Mutating a nanobody against a Halomonas DUF306 domain-containing protein

The target was a DUF306 domain-containing protein from Halomonas.

Target sequence: MSNDSADLLYGRWAAEPAWCESDGEGTPITLSKGRFEGRENVCEMETSPVGESEWTAELQCSGEGMASSERLRMHVEDDAMTLTYLDRDGAVVSLTRCP

Starting nanobody, numbered sequentially along the chain: EVQLVESGGGLVQAGGSLGLSCSASGLTFINYFMGWYRQAPGKQREFVARINGGGSAEYADTVKGRFTISRDNAKNTVYLQMNSLKPEDTAVYYCSSEVPLIGTYWGQGTLVTVSS

In silico complex, binder last:
């Protein structure tokens, strides 16, 4: 029940619309239940709803033999996602949903 | 196509100052952490400074107090002011643009040589 709105979160997201078909450094990320997958890392993702179309997420990532973690706030509005990097002074970036 | 073009490198005497700039195109500039890295001959590329879209900056310990990163979001340009330069600062300086966890773009680099 509590993840019906999480369908809004899942999908392919890119930092620039033109990159939705990219296979380079701007390759879209894929969000799915429990996973945040990028070109250079794979993260286990635990999400907690904090409002309508808004979640906090804890990511446990691995790449190149190193483990790391990241805390995000994610807000989805239409085809845009706003990421807030809670461990990076609250920095905000925007992504666009890929078709 | 994304391009990061550095300029301002050159030869400078120890104790001197030099300003680098990097013009970005083909990206939504404010959406990126902009940064500077450097690579001296025979060494791995190392972090120098980074600034997010809101203007919050961080620095490597070896440059704190001497280097200042800034950005002009209207001009899609990031700057690195380098003061009190030392021979150890000699390196190729690379501009970077990054969305953490997603991707990083790199410039071609600009050479800074600090003579004693």
């Amino acid at each position: 029940m509590s993840n019906d709105s999480a369908d809004l979160l899942y999908g392919r997201w890119a930092a620039e619309p033109a990159w939705c078909e990219s296979d380079g450094e701007g390759t879209p990320i894929t969000l799915s239940k429990g996973r945040f997958e990028g070109r250079e890392n794979v993260c286990e993702m635990e999400t907690s709803p904090v409002g309508e179309s808004e979640w906090t997420a804890e990511l446990q990532c691995s790449g190149e033999g190193m483990a790391s973690s990241e805390r995000l706030r994610m807000h989805v509005e239409d085809d845009a996602m706003t990421l807030t990097y809670l461990d990076r002074d609250g920095a905000v970036v925007s992504l666009t949903r890929c078709p | 196509e994304v391009q990061l073009v550095e300029s301002g490198g050159g030869l400078v005497q120890a104790g001197g100052s030099l300003g680098l700039s990097c013009s970005a195109s083909g990206l939504t500039f404010i959406n990126y952490f902009m940064g500077w890295y450097r690579q001296a001959p025979g060494k791995q590329r190392e972090f120098v400074a980074r600034i997010n879209g809101g203007g919050s900056a961080e620095y490597a310990d070896t440059v704190k107090g001497r280097f200042t990163i800034s950005r002009d979001n209207a001009k899609n340009t990031v700057y690195l002011q380098m003061n009190s330069l030392k021979p150890e600062d000699t390196a190729v300086y690379y501009c970077s643009s990054e969305v953490p966890l997603i991707g990083t773009y790199w410039g071609q680099g600009t050479l800074v040589t600090v003579s004693s």

All structures and binding effects were predicted from modelled interfaces, not measured.

Round 1 made G53S in CDR2 of the starting binder, the first template, where G53 had no stable contact with the target. Computed binding went up, and the mutant became the template. S53 formed a hydrogen bond to the backbone of target V92, while binder N52 gained one to the backbone of target R88 and binder S56 packed against target D89. The small hydroxyl side chain probably helped seat the loop along the target strand.

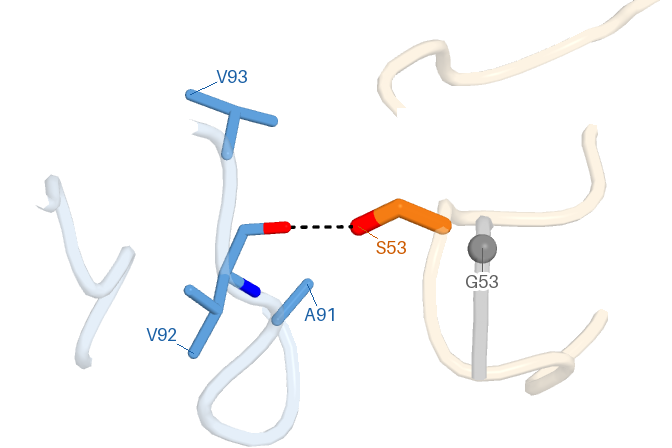
G53S near target A91, V92 and V93, with the old side chain in gray, the new one in orange and target residues in blue. The close-ups each come from a single predicted structure, whose polar contacts are dashed; the text counts only contacts that most of the models share.

Round 2 combined Y32Q/I102V. In CDR1, Y32 had hydrogen-bonded to target E16 and packed against E16 and W19; in CDR3, I102 had touched target I29 and L95. The predicted effect was strongly negative. Q32 held no contact, V102 kept only L95, and the pose shifted, breaking the hydrogen bonds from binder T28 to target E16. Both smaller side chains gave up packing, so either could have been responsible.

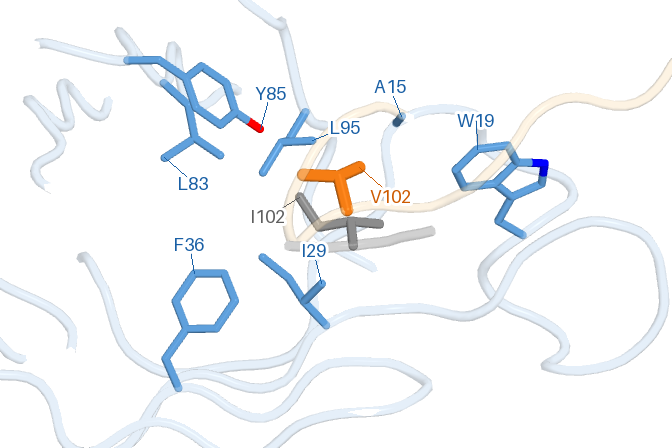
I102V among target I29, F36, L83 and L95.

Round 3 tested N52T in CDR2, where the asparagine had bonded to the backbone of target R88 and rested on A91. Computed binding was essentially unchanged, and the template was retained. T52 kept only the A91 contact, suggesting that the hydrogen bond was dispensable.

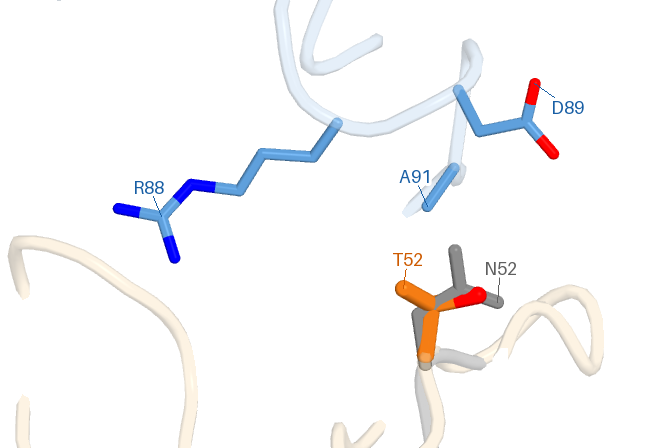
N52T beside target R88, D89 and A91.

Round 4 introduced T28F/V99F. T28 in CDR1 had made backbone and side-chain hydrogen bonds to target E16, and V99 in CDR3 had packed against target V93. The mutant was predicted to bind far more weakly. F99 still touched V93, but F28 lost E16, and in the shifted pose binder N31 separated from target V93 and S94. The missing polar anchor, crowding by a ring, or both may explain the result.

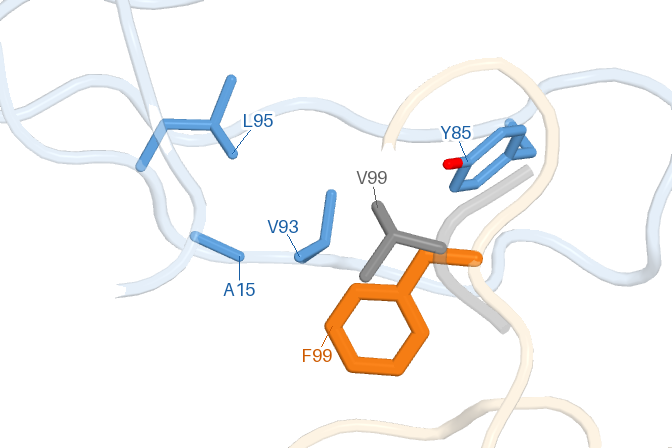
V99F near target Y85, V93 and L95.

Round 5 paired T28K/P100D, replacing the threonine bonded to target E16 and a CDR3 proline that lay against target Y85 and R88, with a backbone hydrogen bond to Y85. Computed binding fell sharply. The binder adopted a different pose, with K28 only grazing target E25 and D100 bonded to target R39, E40 and N41. These new polar contacts apparently could not replace the original arrangement.

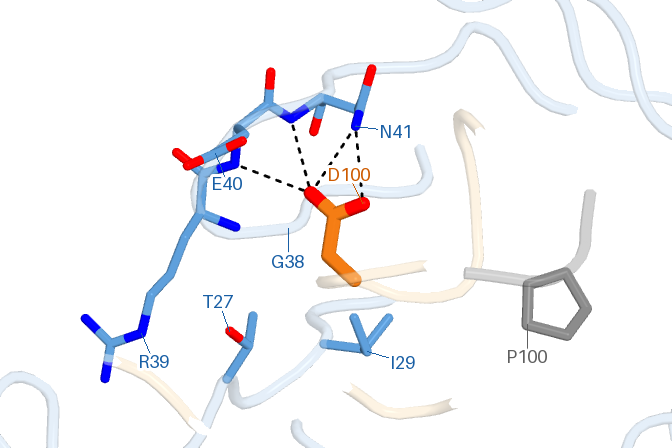
P100D near target R39, E40 and N41, with the old binder superimposed on the new pose.

Round 6 made T28N/I102M at the positions contacting target E16 and target I29 and L95, respectively. The predicted effect was about neutral, and neither mutation was kept. N28 preserved the backbone hydrogen bond to E16, and M102 added target A14 to the existing contacts. A small polar residue and a flexible hydrophobic one seemed to be adequate substitutes, although offsetting effects were possible.

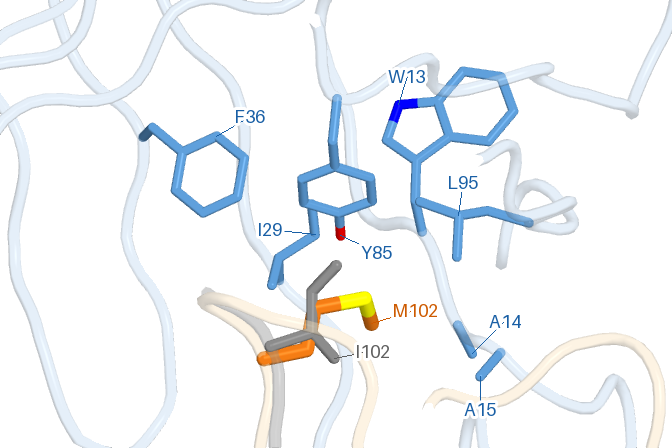
I102M among target A14, I29, F36 and L95.

Round 7 tested N31T/S53F. N31 in CDR1 had packed against target V93 and S94 and bonded to the S94 backbone, while S53 had bonded to the backbone of target V92. A large loss of binding was predicted. Neither replacement made a lasting contact, and the shifted binder lost its T28 bonds to target E16, though binder W106 gained one to target E25. Removing two links to the same strand probably undermined the pose.

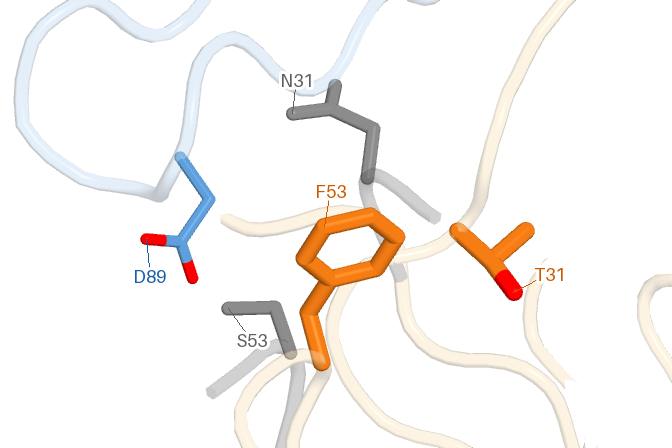
N31T/S53F with target D89, the old binder being superimposed on the new pose.

In round 8, Y32H/P100K replaced the tyrosine on target E16 and W19 and the proline on target Y85 and R88. Computed binding went down steeply. In a different pose, H32 had no stable partner, and K100 formed a salt bridge with target E70 but lay near the like charge of R88. The salt bridge presumably could not offset the lost packing and possible repulsion.

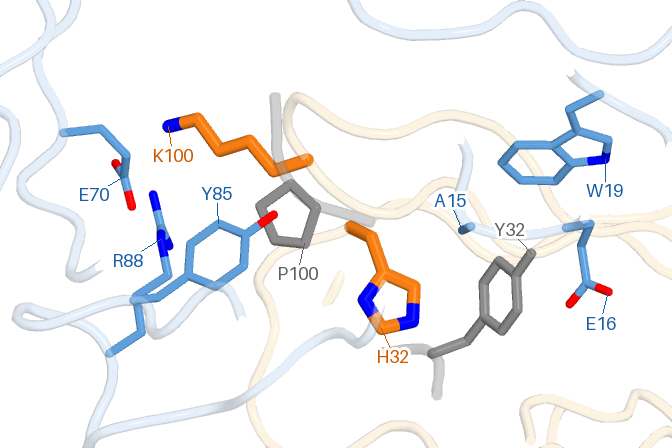
Y32H/P100K with target E16, W19, E70, Y85 and R88.

Round 9 changed adjacent CDR3 residues with L101I/I102F. L101 had touched target F36 and E70 and made a backbone hydrogen bond to N41, while I102 had rested on target I29 and L95. The pair was predicted to bind more weakly. Those contacts all survived, with I101 also reaching target L59 and F102 reaching F36 and L83. The contacts did not explain the decline, though the new shapes may have strained the loop.

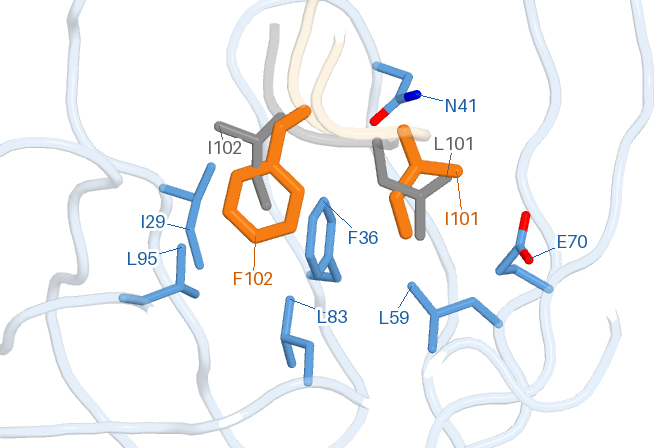
L101I/I102F among target I29, F36, L59, E70, L83 and L95.

Round 10 combined S53G/I102M, altering the serine bonded to target V92 and the isoleucine on target I29 and L95. The predicted effect was negative. M102 again added target A14, but G53 made no contact, and the neighbouring CDR2 interactions gained in round 1 disappeared. Because I102M had been tolerated in round 6, loss of the serine was the likelier cause.

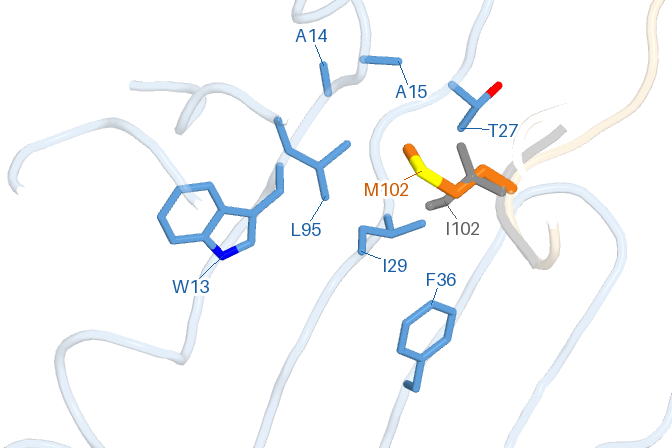
I102M near target A14, I29, F36 and L95.

Round 11 made P100W alone, at the proline lying against target Y85 and R88. Computed binding dropped greatly. W100 kept those partners, touched target N41 and hydrogen-bonded to E70, but the binder took up a different pose. The proline's compact ring or its constraint on the backbone probably mattered more than added surface.

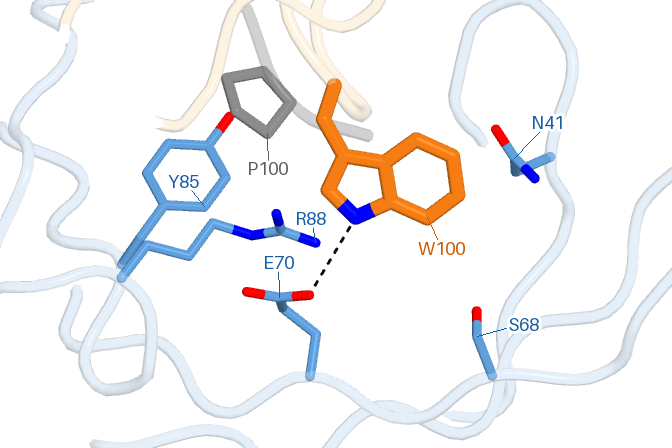
P100W with target N41, E70, Y85 and R88.

Round 12 introduced S53F/S56R in CDR2, where the serines had contacted the target's V92 backbone and D89, respectively. The mutant was predicted to bind much more weakly. Neither new residue engaged the target, so R56 formed no salt bridge with D89. The pose shifted, and binder V2 and T28 lost target W19 and E16. Bulky side chains may have kept this loop from approaching closely.

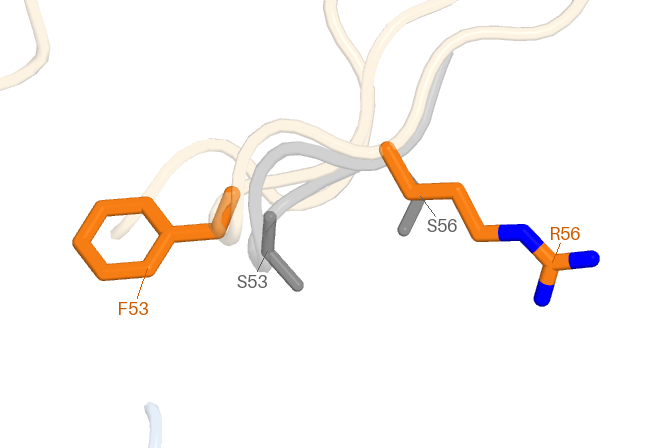
S53F/S56R with the old binder superimposed on the new pose and no target residue near enough to be drawn.

Round 13 tested I30G/V99I. I30 in CDR1 had made no regular contact, and V99 had packed against target V93. The predicted effect was positive, and both mutations entered the template. The contacts revealed no cause, since G30 remained free and I99 still touched V93. The extra carbon at position 99 may have improved packing, or glycine may have relaxed CDR1.

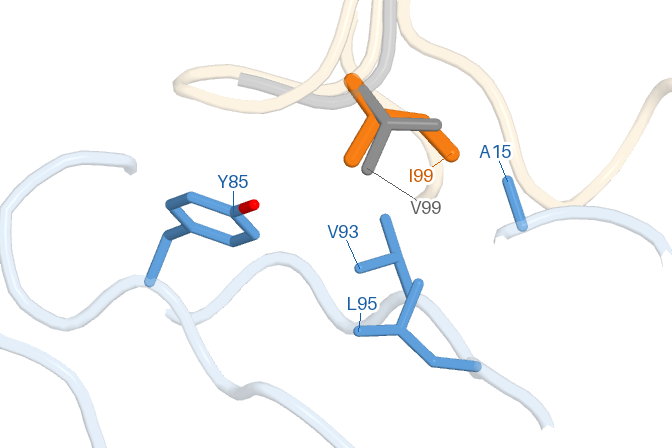
V99I beside target Y85, V93 and L95.

Round 14 replaced two tyrosines through Y32M/Y105L. Y32 had bonded to target E16, and Y105 in CDR3 had packed against target W19 and E25 and bonded to the E25 backbone. Computed binding went far down. In a shifted pose, M32 moved to target Y85 and A91, L105 touched E16 and W19, and binder T28 lost its bonds to E16. Aliphatic residues probably could not reproduce the tyrosines' combination of flat ring and hydroxyl.

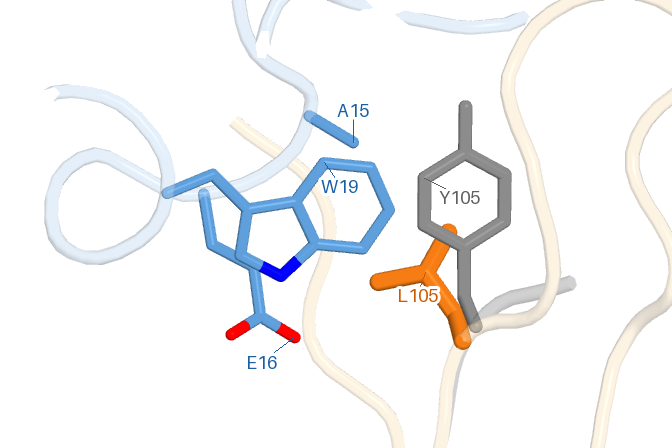
Y105L near target A15, E16 and W19, with the old binder superimposed on the new pose.

Round 15 made N52W/S53I at the residues bonded to the backbones of target R88 and V92. The predicted effect was large and negative. W52 retained packing against target A91, but I53 made no contact and binder S56 left target D89. As in rounds 7 and 12, a hydrophobic residue at position 53 could not supply the serine's hydrogen bond, although the large tryptophan may also have contributed.

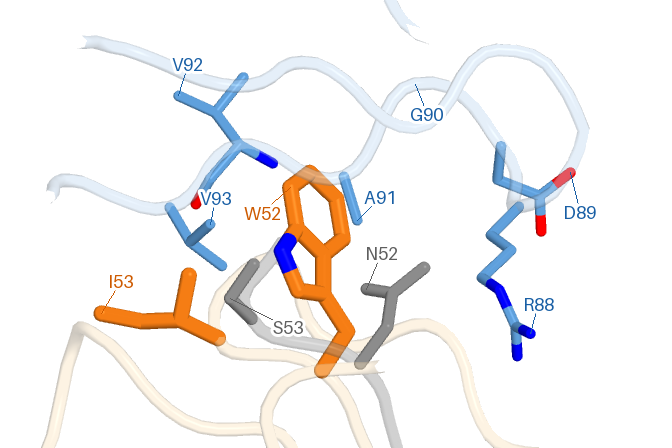
N52W/S53I beside target R88, D89, A91 and V92.

Round 16 tested N31S, at the asparagine that had touched target V93 and S94 and bonded to the S94 backbone. This mutant was predicted to bind far more weakly. S31 only brushed target V92 and V93, and binder L101 lost its backbone bond to target N41. Serine, like threonine in round 7, was probably too short to replace the amide.

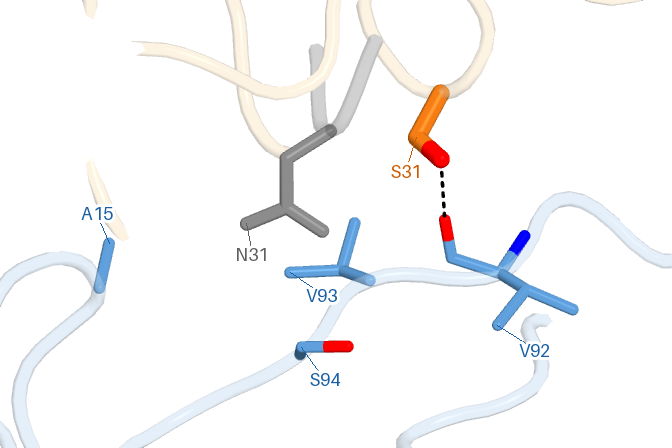
N31S near target V92, V93 and S94.

Round 17 made P100I, again at the proline against target Y85 and R88. Computed binding decreased steeply. I100 kept those contacts and added target E70, and binder E58 gained a salt bridge with R88, but binder N31 lost target V93 and S94. Together with the other substitutions here, this suggested that proline shaped CDR3 so that both loops could engage at once.

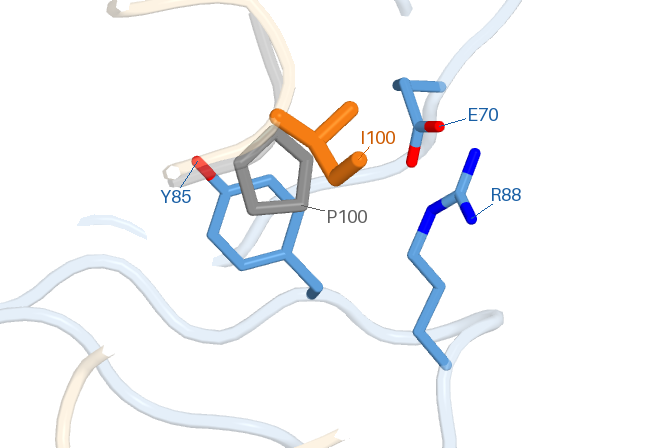
P100I with target E70, Y85 and R88.

Round 18 paired N52T/G103L. N52 had contacted target A91 and the R88 backbone, whereas G103 in CDR3 had no stable partner. The mutant was predicted to bind more tightly and became the template. L103 packed against target W19, and T52 kept only A91. Binder F33 gained packing on target Y85 and V93, and binder S56 bonded to target D89, while binder Y105 lost its bond to the E25 backbone. Since N52T had been neutral on an earlier template, leucine covering the tryptophan ring was the likelier benefit, though G103L was never tested alone.

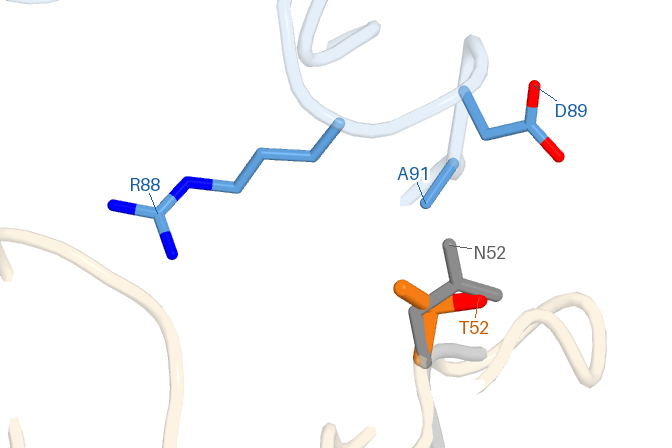
N52T next to target R88, D89 and A91.

The best design carried I30G/N52T/G53S/V99I/G103L. It was predicted to bind far more tightly than the starting nanobody, with a confidently modelled interface.

Final sequence: EVQLVESGGGLVQAGGSLGLSCSASGLTFGNYFMGWYRQAPGKQREFVARITSGGSAEYADTVKGRFTISRDNAKNTVYLQMNSLKPEDTAVYYCSSEIPLILTYWGQGTLVTVSS

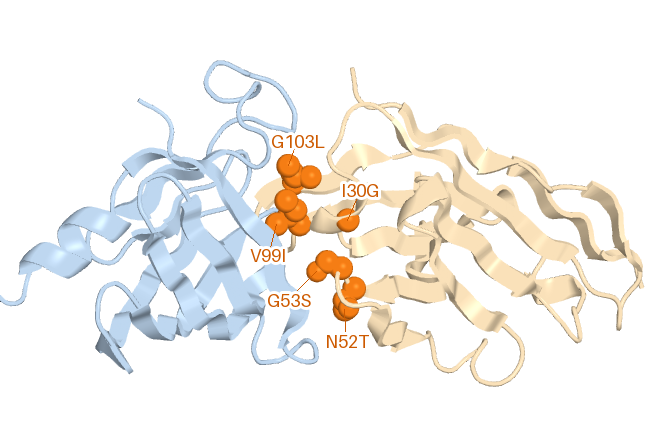
The final complex, with the target in pale blue, the binder in pale orange and side chains that differ from the start as orange spheres.

Overall, the predictions favored a binder that held the target's strand backbone at V92 and S94 through a serine at position 53 and an asparagine at 31. Target E16 was best served by a small polar residue at binder position 28 and a tyrosine at 32, and target W19 by packing from binder V2, Y32, Y105 and probably L103. In CDR3, the favored arrangement placed proline 100 against target Y85 and R88, flanked by medium aliphatic residues: I99 on target V93, L101 on F36, and isoleucine or methionine at 102 on I29 and L95. The predictions argued against replacing P100 or shortening N31 and, less directly because those mutations came in pairs, against removing the tyrosines or adding bulk to CDR2. Extra contacts or salt bridges did not compensate when the existing anchors were displaced.